Interviewer: A lysine sits between a glycine and a proline in a loop of our target, a bacterial CdiA-CT RNase A domain-containing protein.

The target reads: MSSTFKNLNVAESVISRAIYYKRANIKSLLGGGNRGGRLTIVYPAGQEIGYGFSRGSTQRISMRSVRIVIELKEYNGKPYYILTAFPTP

The starting nanobody, numbered sequentially along its chain, reads: QVQLQESGGGLEQAGDSLRLSCAASGLNFDVYSFGWFRQAPGKEREFVAYITGLLGDTYYTNSVKGRFTISRDNAKNTVYLQMNSLKPEDTAVYYCARNRLLLRGFREENYDYWGQGTQVTVSS

Backbone model:
């Protein structure tokens, strides 16, 4: 399945709400020192935030949730993180 | 919609201190990183400092380390820049900006909202 957000403003709005919702878990991940870590968030947006297609289908699917994966990485002894987000049904 | 408003600029003598404030509107202030940039006349705007969302980690350009302190008050949706031991080369318009979520804050292109700026002038 592939999916996309309606636009960047919608993506930021729903991602910021999801991050706020899970802020305690994210703080725990970010504050874990130099350990690598991964956190996955699935957040229901309560409205259509994007659309997508099943593999092999041309029928548009309404996307009403966001999946966010946050991975803690390290470069030159400094932590940073990679955020990946995409809509889901 | 996010709006940012800087305040606290003014005319100072070398060696003086000054505190800038940046009032931010919009939702979920706590999760966003914020930065201060400055632009001297005839020069490109440059990074000064940023503070991360959530954990509040701070980062500074080399020329201000040990003299400037960035901080935030999440209850007041406000970011501060305490500027101590001011030098004439600190003279610039100072801008507050909001970083896009979870991006590093050294580069202007990672910021989506900017304040109007506040003038800081330091005389020798």
């Amino acid at each position: 399945m592939s999916s996309t957000f309606k636009n960047l403003n919608v993506a930021e709005s729903v991602i910021s709400r999801a991050i706020y919702y899970k802020r305690a878990n994210i703080k725990s991940l970010l504050g874990g020192g130099n350990r690598g870590g991964r956190l996955t968030i699935v957040y229901p947006a309560g409205q259509e935030i994007g659309y997508g297609f099943s593999r092999g289908s041309t029928q548009r699917i309404s996307m009403r949730s966001v999946r966010i994966v946050i991975e803690l990485k390290e470069y030159n002894g400094k932590p940073y993180y990679i955020l990946t987000a995409f809509p889901t049904p | 919609q996010v709006q940012l408003q800087e305040s606290g600029g003014g005319l100072e003598q070398a060696g003086d201190s000054l505190r800038l404030s940046c009032a931010a509107s919009g939702l979920n202030f706590d999760v966003y990183s914020f930065g201060w940039f400055r632009q001297a006349p005839g020069k490109e705007r440059e990074f000064v400092a940023y503070i991360t969302g959530l954990l509040g980690d701070t980062y500074y350009t080399n020329s201000v380390k040990g003299r400037f302190t960035i901080s935030r008050d999440n209850a007041k949706n406000t970011v501060y820049l305490q500027m101590n031991s001011l030098k004439p080369e600190d003279t610039a318009v100072y801008y507050c900006a909001r970083n896009r979520l979870l991006l590093r804050g050294f580069r202007e292109e990672n910021y989506d909202y900017w304040g109007q700026g506040t003038q800081v002038t330091v005389s020798s």

How should we take the comparisons?

Designer: Every structure and outcome is computed, judged at a predicted interface rather than measured. Each candidate is compared with the incumbent, the best design so far. All replacements are in the nanobody.

Interviewer: What does D30E do in CDR1?

Designer: Computed binding goes up. The aspartate has no lasting contact, whereas the longer glutamate forms a salt bridge with the target's K27. The charge is the same, so reach probably explains the gain. This becomes the incumbent.

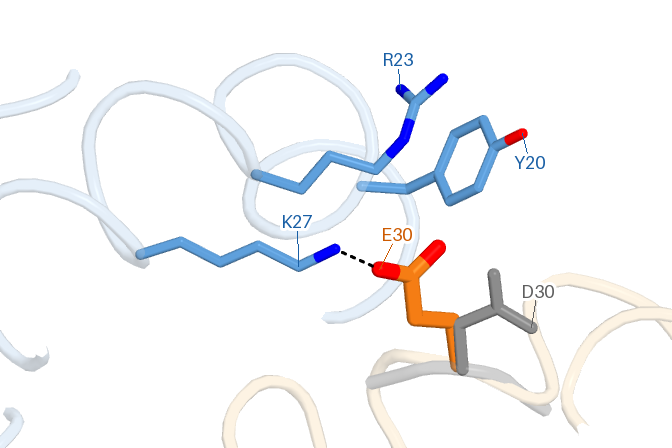
D30E near the target's Y20, R23 and K27, with the old side chain gray, the new one orange and target residues blue. In every panel, a dashed line is a polar contact in that particular model; some don't hold up in repeat predictions, and the text doesn't count them.

Interviewer: And G53A with L55I, in CDR2?

Designer: Computed binding holds about level. Neither residue at 53 engages the target, and isoleucine rests against the target's K27 and L30 just as leucine does. The incumbent stays.

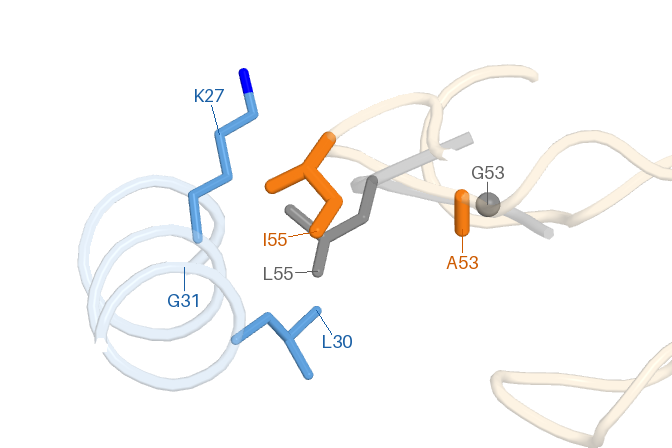
L55I and G53A with the target's K27, L30 and G31.

Interviewer: What about L55N with R100Y in CDR3?

Designer: Computed binding goes down. The polar asparagine keeps the target's L30 but loses K27. Tyrosine only grazes the target's E12, where arginine has no regular partner. The nanobody's L101 and L102 also lose contacts, so the cost may be spread across both loops.

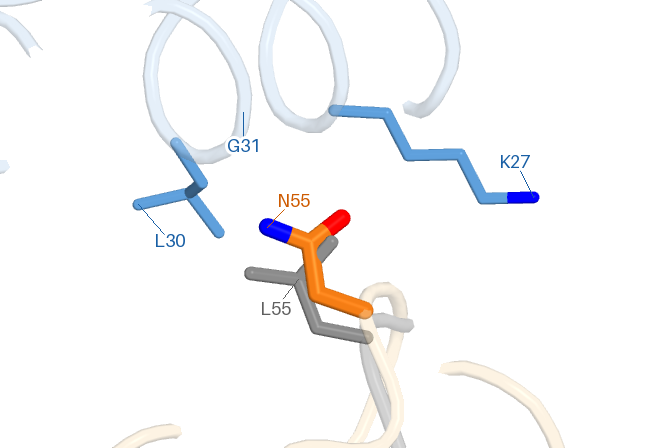
L55N beside the target's K27, L30 and G31.

Interviewer: How do L101V, L103G and R104D fare in CDR3?

Designer: Computed binding goes up sharply, and the pose shifts. V101 gives up leucine's contacts with the target's I15 and I19, but hydrogen-bonds through its backbone to E12 and to K78, that loop lysine. Positions 103 and 104, previously unengaged, join in: the G103 backbone bonds to the target's K78, and D104 lies against its N76.

The nanobody's Y50 gains a hydrogen bond to the target's G77 backbone, Y32 switches its bond from the target's E12 to S16, and R98 loses its salt bridge to E12. Smaller side chains may let the backbone settle closer, though no replacement can be credited alone. All three carry forward.

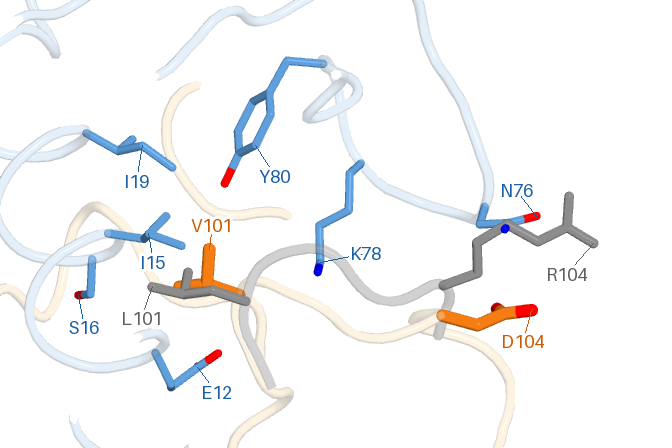
L101V and R104D among target residues including E12, S16, N76 and K78.

Interviewer: What happens with F106Q, also in CDR3?

Designer: It sends computed binding far down. Phenylalanine covers the target's N76 and G77, while glutamine finds no stable partner. The backbone bonds from the nanobody's L102 to the target's E12 and from G105 to its N76 also vanish, although the nanobody's Y59 picks up G77. The ring seems to help seat the whole loop.

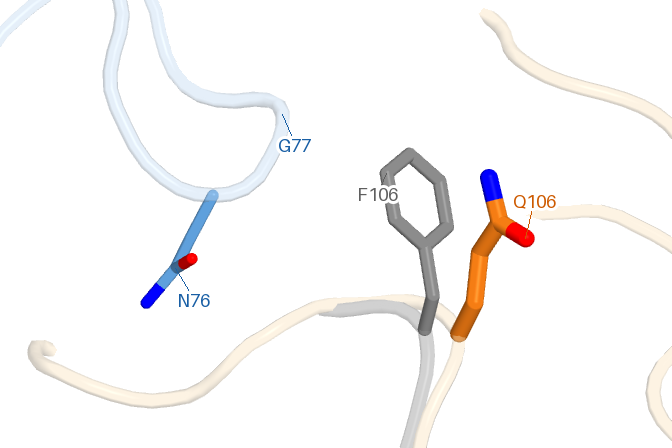
F106Q opposite the target's N76 and G77.

Interviewer: And L55K with F106L?

Designer: Computed binding drops steeply, with no reliable placement of the nanobody, so there are no new contacts to read. In the incumbent, L55 touches the target's K27, L30 and P79. A positive charge may be unwelcome there, and leucine may be a poor substitute for the flat ring at 106.

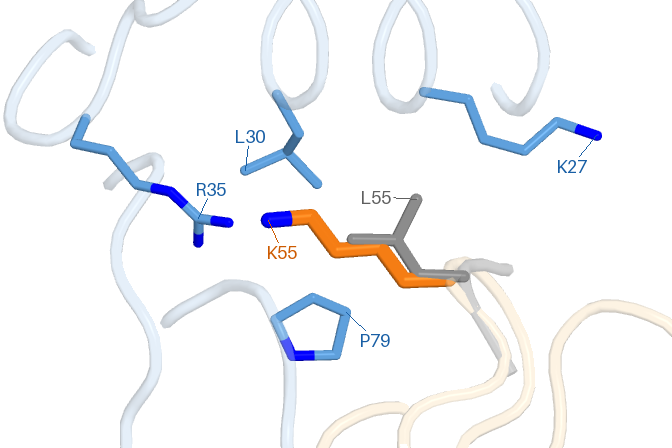
L55K laid onto the earlier design's pose, near the target's K27, L30, R35 and P79.

Interviewer: What comes of N99I and G103P in CDR3?

Designer: Down goes computed binding, by a wide margin. N99 and the G103 backbone both hydrogen-bond to the target's K78, and neither replacement keeps a contact. Isoleucine's side chain cannot hydrogen-bond, and proline restricts the backbone, so either could undo the hold on that lysine.

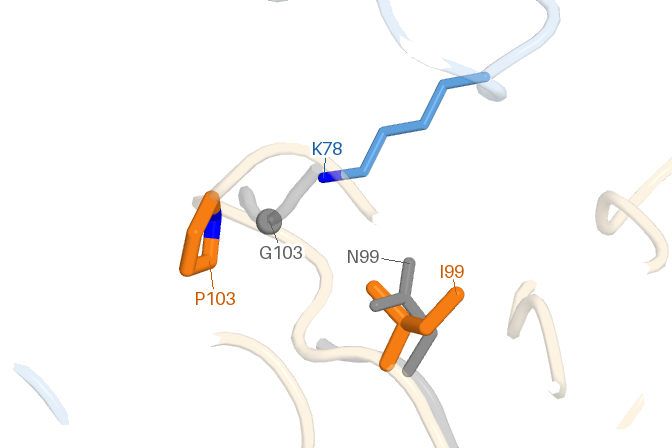
G103P and N99I around the target's K78.

Interviewer: How about Y50F in CDR2, with V101I and D104N?

Designer: Computed binding falls a long way. F50 still touches the target's G77 but lacks the hydroxyl that bonds to it. I101 reaches the target's I15 and I19 yet loses the backbone bond to K78, while N104 keeps N76. The nanobody's L102 also loses its bond to the target's E12. Extra bulk at 101 may displace the loop, but the replacements aren't separated.

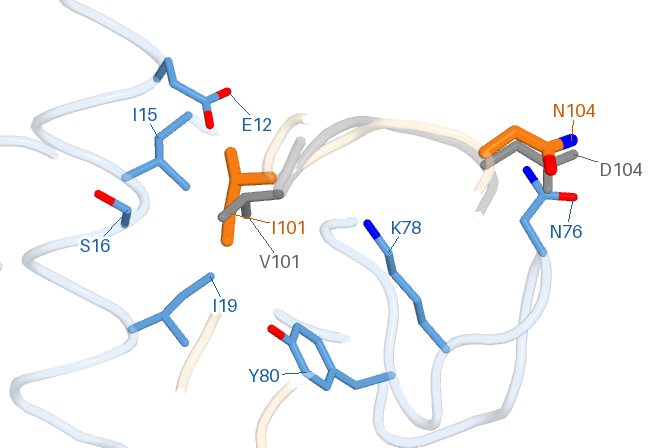
V101I and D104N with target residues including E12, I15, I19, N76 and K78.

Interviewer: What of N28D in CDR1, with L102I and G103Q?

Designer: Computed binding goes down heavily, and the complex is too uncertain to interpret. In the incumbent, N28 touches the target's Y20, L102 its E12 and I15, and G103 its K78. Branching at 102 or a side chain at 103 might distort CDR3, and the new charge at 28 could also contribute.

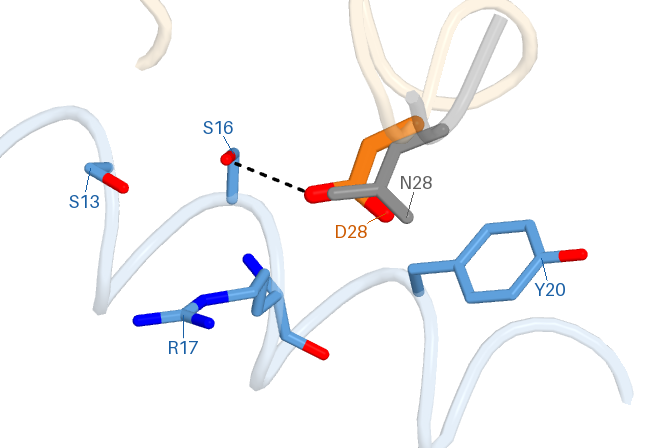
N28D near the target's S13, S16, R17 and Y20.

Interviewer: And E30W with R100Y?

Designer: There is a large fall in computed binding, and no dependable docking. The incumbent's E30 forms salt bridges with the target's R23 and K27, which tryptophan cannot do. Its R100 lies against the target's E12 and bonds to K78 through the backbone. Losing charge pairing is a plausible cause.

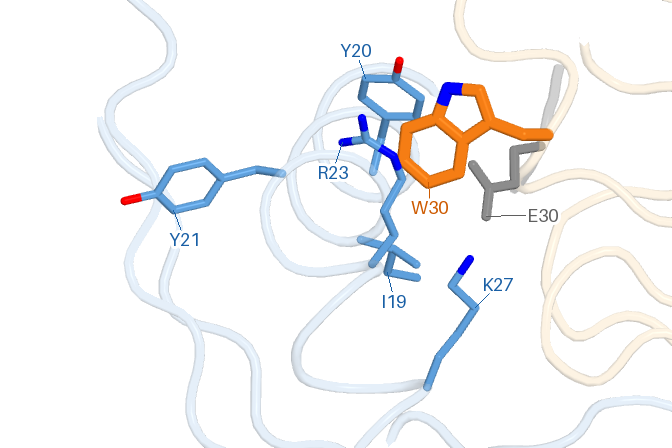
E30W laid onto the earlier design's pose, near the target's Y20, R23 and K27.

Interviewer: Where do G53A, L55Y and Y59L take CDR2?

Designer: Computed binding goes far down, leaving the nanobody's position unresolved. Leucine at 59 cannot make tyrosine's hydrogen bond to the target's E74. G53 just brushes the target's P79, which L55 also touches, so larger residues might crowd that spot. The blame can't be apportioned.

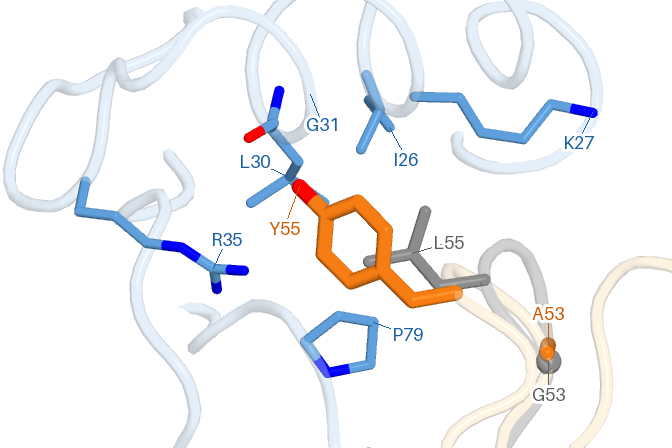
L55Y and G53A laid onto the earlier design's pose, near the target's K27, L30 and P79.

Interviewer: What about T52N with L55I, in the same loop?

Designer: Computed binding rises. Threonine only skims the target's G77 and P79, whereas asparagine sits against P79. I55 keeps the target's L30 and P79 but leaves K27, and the nanobody's Y59 gains contact with G77. The earlier level result with L55I hints that N52 matters more, but that involved another pose and an accompanying replacement. Both enter the incumbent.

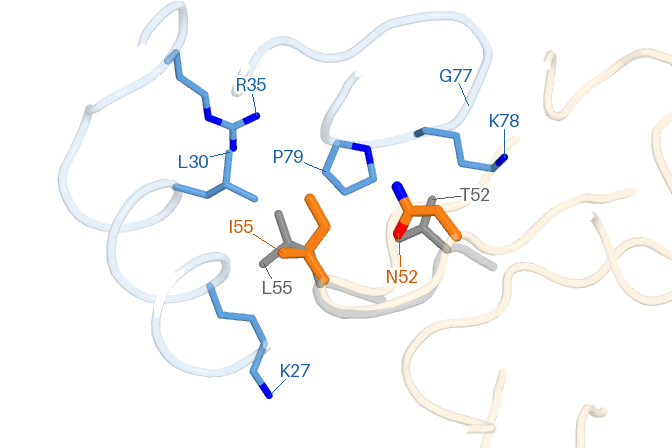
L55I and T52N with target residues including L30, G77 and P79.

Interviewer: And N28M with Y50F?

Designer: Up goes computed binding. Asparagine touches only the target's Y20, while the long, flexible methionine spreads over S16, R17 and Y20. F50 stays against the target's G77, and the nanobody's N52 takes over the hydrogen bond to that backbone, which may make the hydroxyl dispensable here. Y32 loses its bond to the target's S16, while V101 gains contact with its Y80. Both replacements are kept.

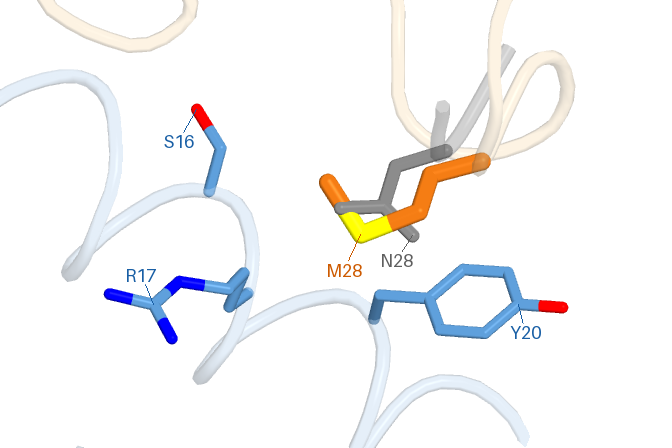
N28M alongside the target's S16, R17 and Y20.

Interviewer: How do F50M and L102A do?

Designer: Computed binding drops greatly, and no trustworthy arrangement emerges. The incumbent's F50 covers the target's G77, and its L102 nestles against the target's A11, E12 and I15. Losing a ring and much of a hydrophobic side chain presumably leaves both patches poorly filled.

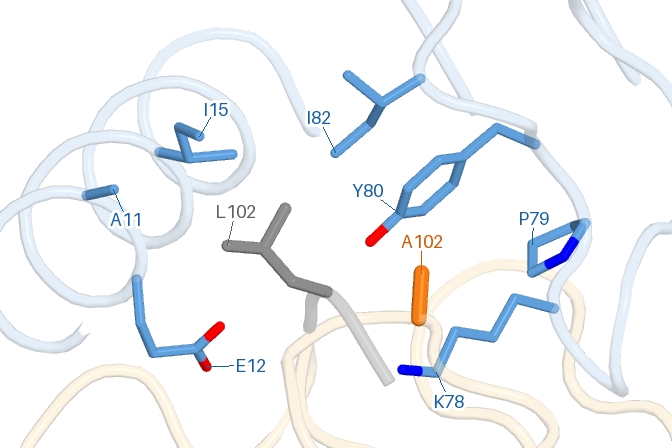
L102A laid onto the earlier design's pose, near target residues including A11, E12 and I15.

Interviewer: What happens with S33Y in CDR1, plus F50L?

Designer: Computed binding goes down a great deal. Y33 presses against the target's K78 and P79, where serine merely grazes K78, and L50 still touches G77. However, the nanobody's E30 loses its salt bridge to the target's K27, and N52 its bond to G77. The bulky tyrosine may push its neighbours out of line, or the ring at 50 may be missed.

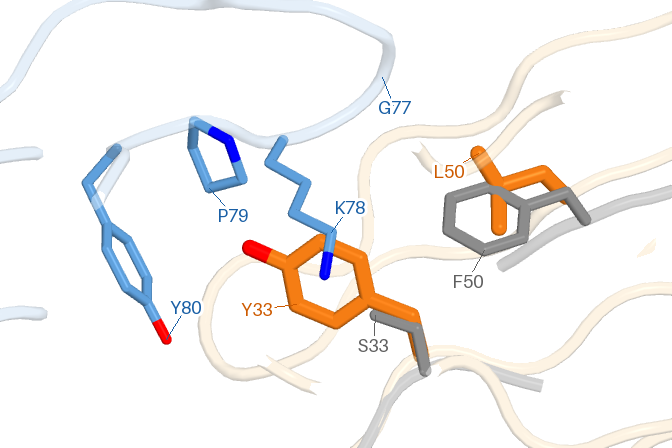
S33Y and F50L beside the target's G77, K78, P79 and Y80.

Interviewer: And E30Q with L54D and I55F?

Designer: Computed binding declines steeply, with no credible bound model. Glutamine removes the charge paired with the target's R23 and K27. Aspartate puts a charge where L54 lies among the target's R23, I26, K27 and Y80, and phenylalanine adds bulk by its P79. Any of these could be costly.

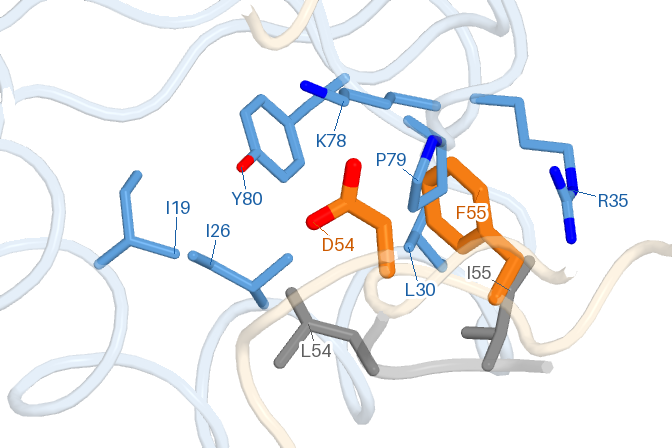
L54D and I55F laid onto the earlier design's pose, near target residues including I26, L30, P79 and Y80.

Interviewer: Which design comes out best overall?

Designer: The incumbent carrying N28M, D30E, Y50F, T52N, L55I, L101V, L103G and R104D. Its computed binding is far above the start's, and its interface is confidently predicted.

Its sequence is: QVQLQESGGGLEQAGDSLRLSCAASGLMFEVYSFGWFRQAPGKEREFVAFINGLIGDTYYTNSVKGRFTISRDNAKNTVYLQMNSLKPEDTAVYYCARNRVLGDGFREENYDYWGQGTQVTVSS

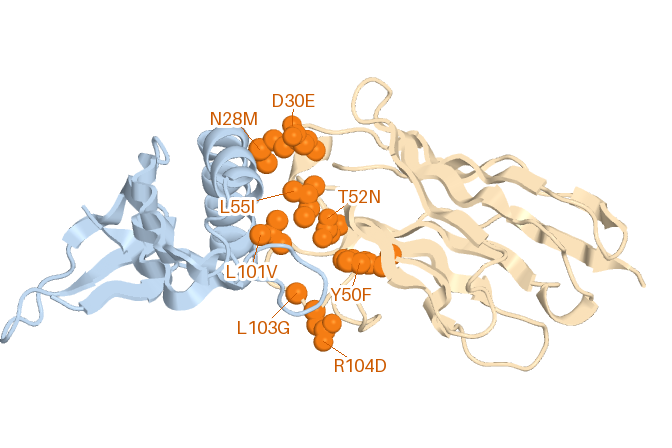
The whole final complex, with the target pale blue, the nanobody pale orange and side chains that differ from the start as orange spheres.

Interviewer: So what does this target want from a binder?

Designer: The predictions favor a CDR3 whose backbone hydrogen-bonds to the target's E12, N76 and K78. That goes with asparagine at 99, a compact valine at 101, leucine at 102, glycine at 103 and phenylalanine at 106, with R100 and D104 alongside.

In CDR1, they favor glutamate at 30 for the target's R23 and K27, and methionine at 28 along the same helix. In CDR2, they favor an aromatic ring at 50 and a hydrogen-bond donor such as N52 for the target's G77, aliphatic residues at 54 and 55, and tyrosine at 59 for its E74.

They disfavor glutamine at 106 and, less certainly because those replacements come in groups, losing the charge at 30, adding bulk at 33, 101 or 103, and putting polar or aromatic residues at 55. Extra side-chain contact appears to be a poor trade when it costs the hydrogen bonds to the target's loop.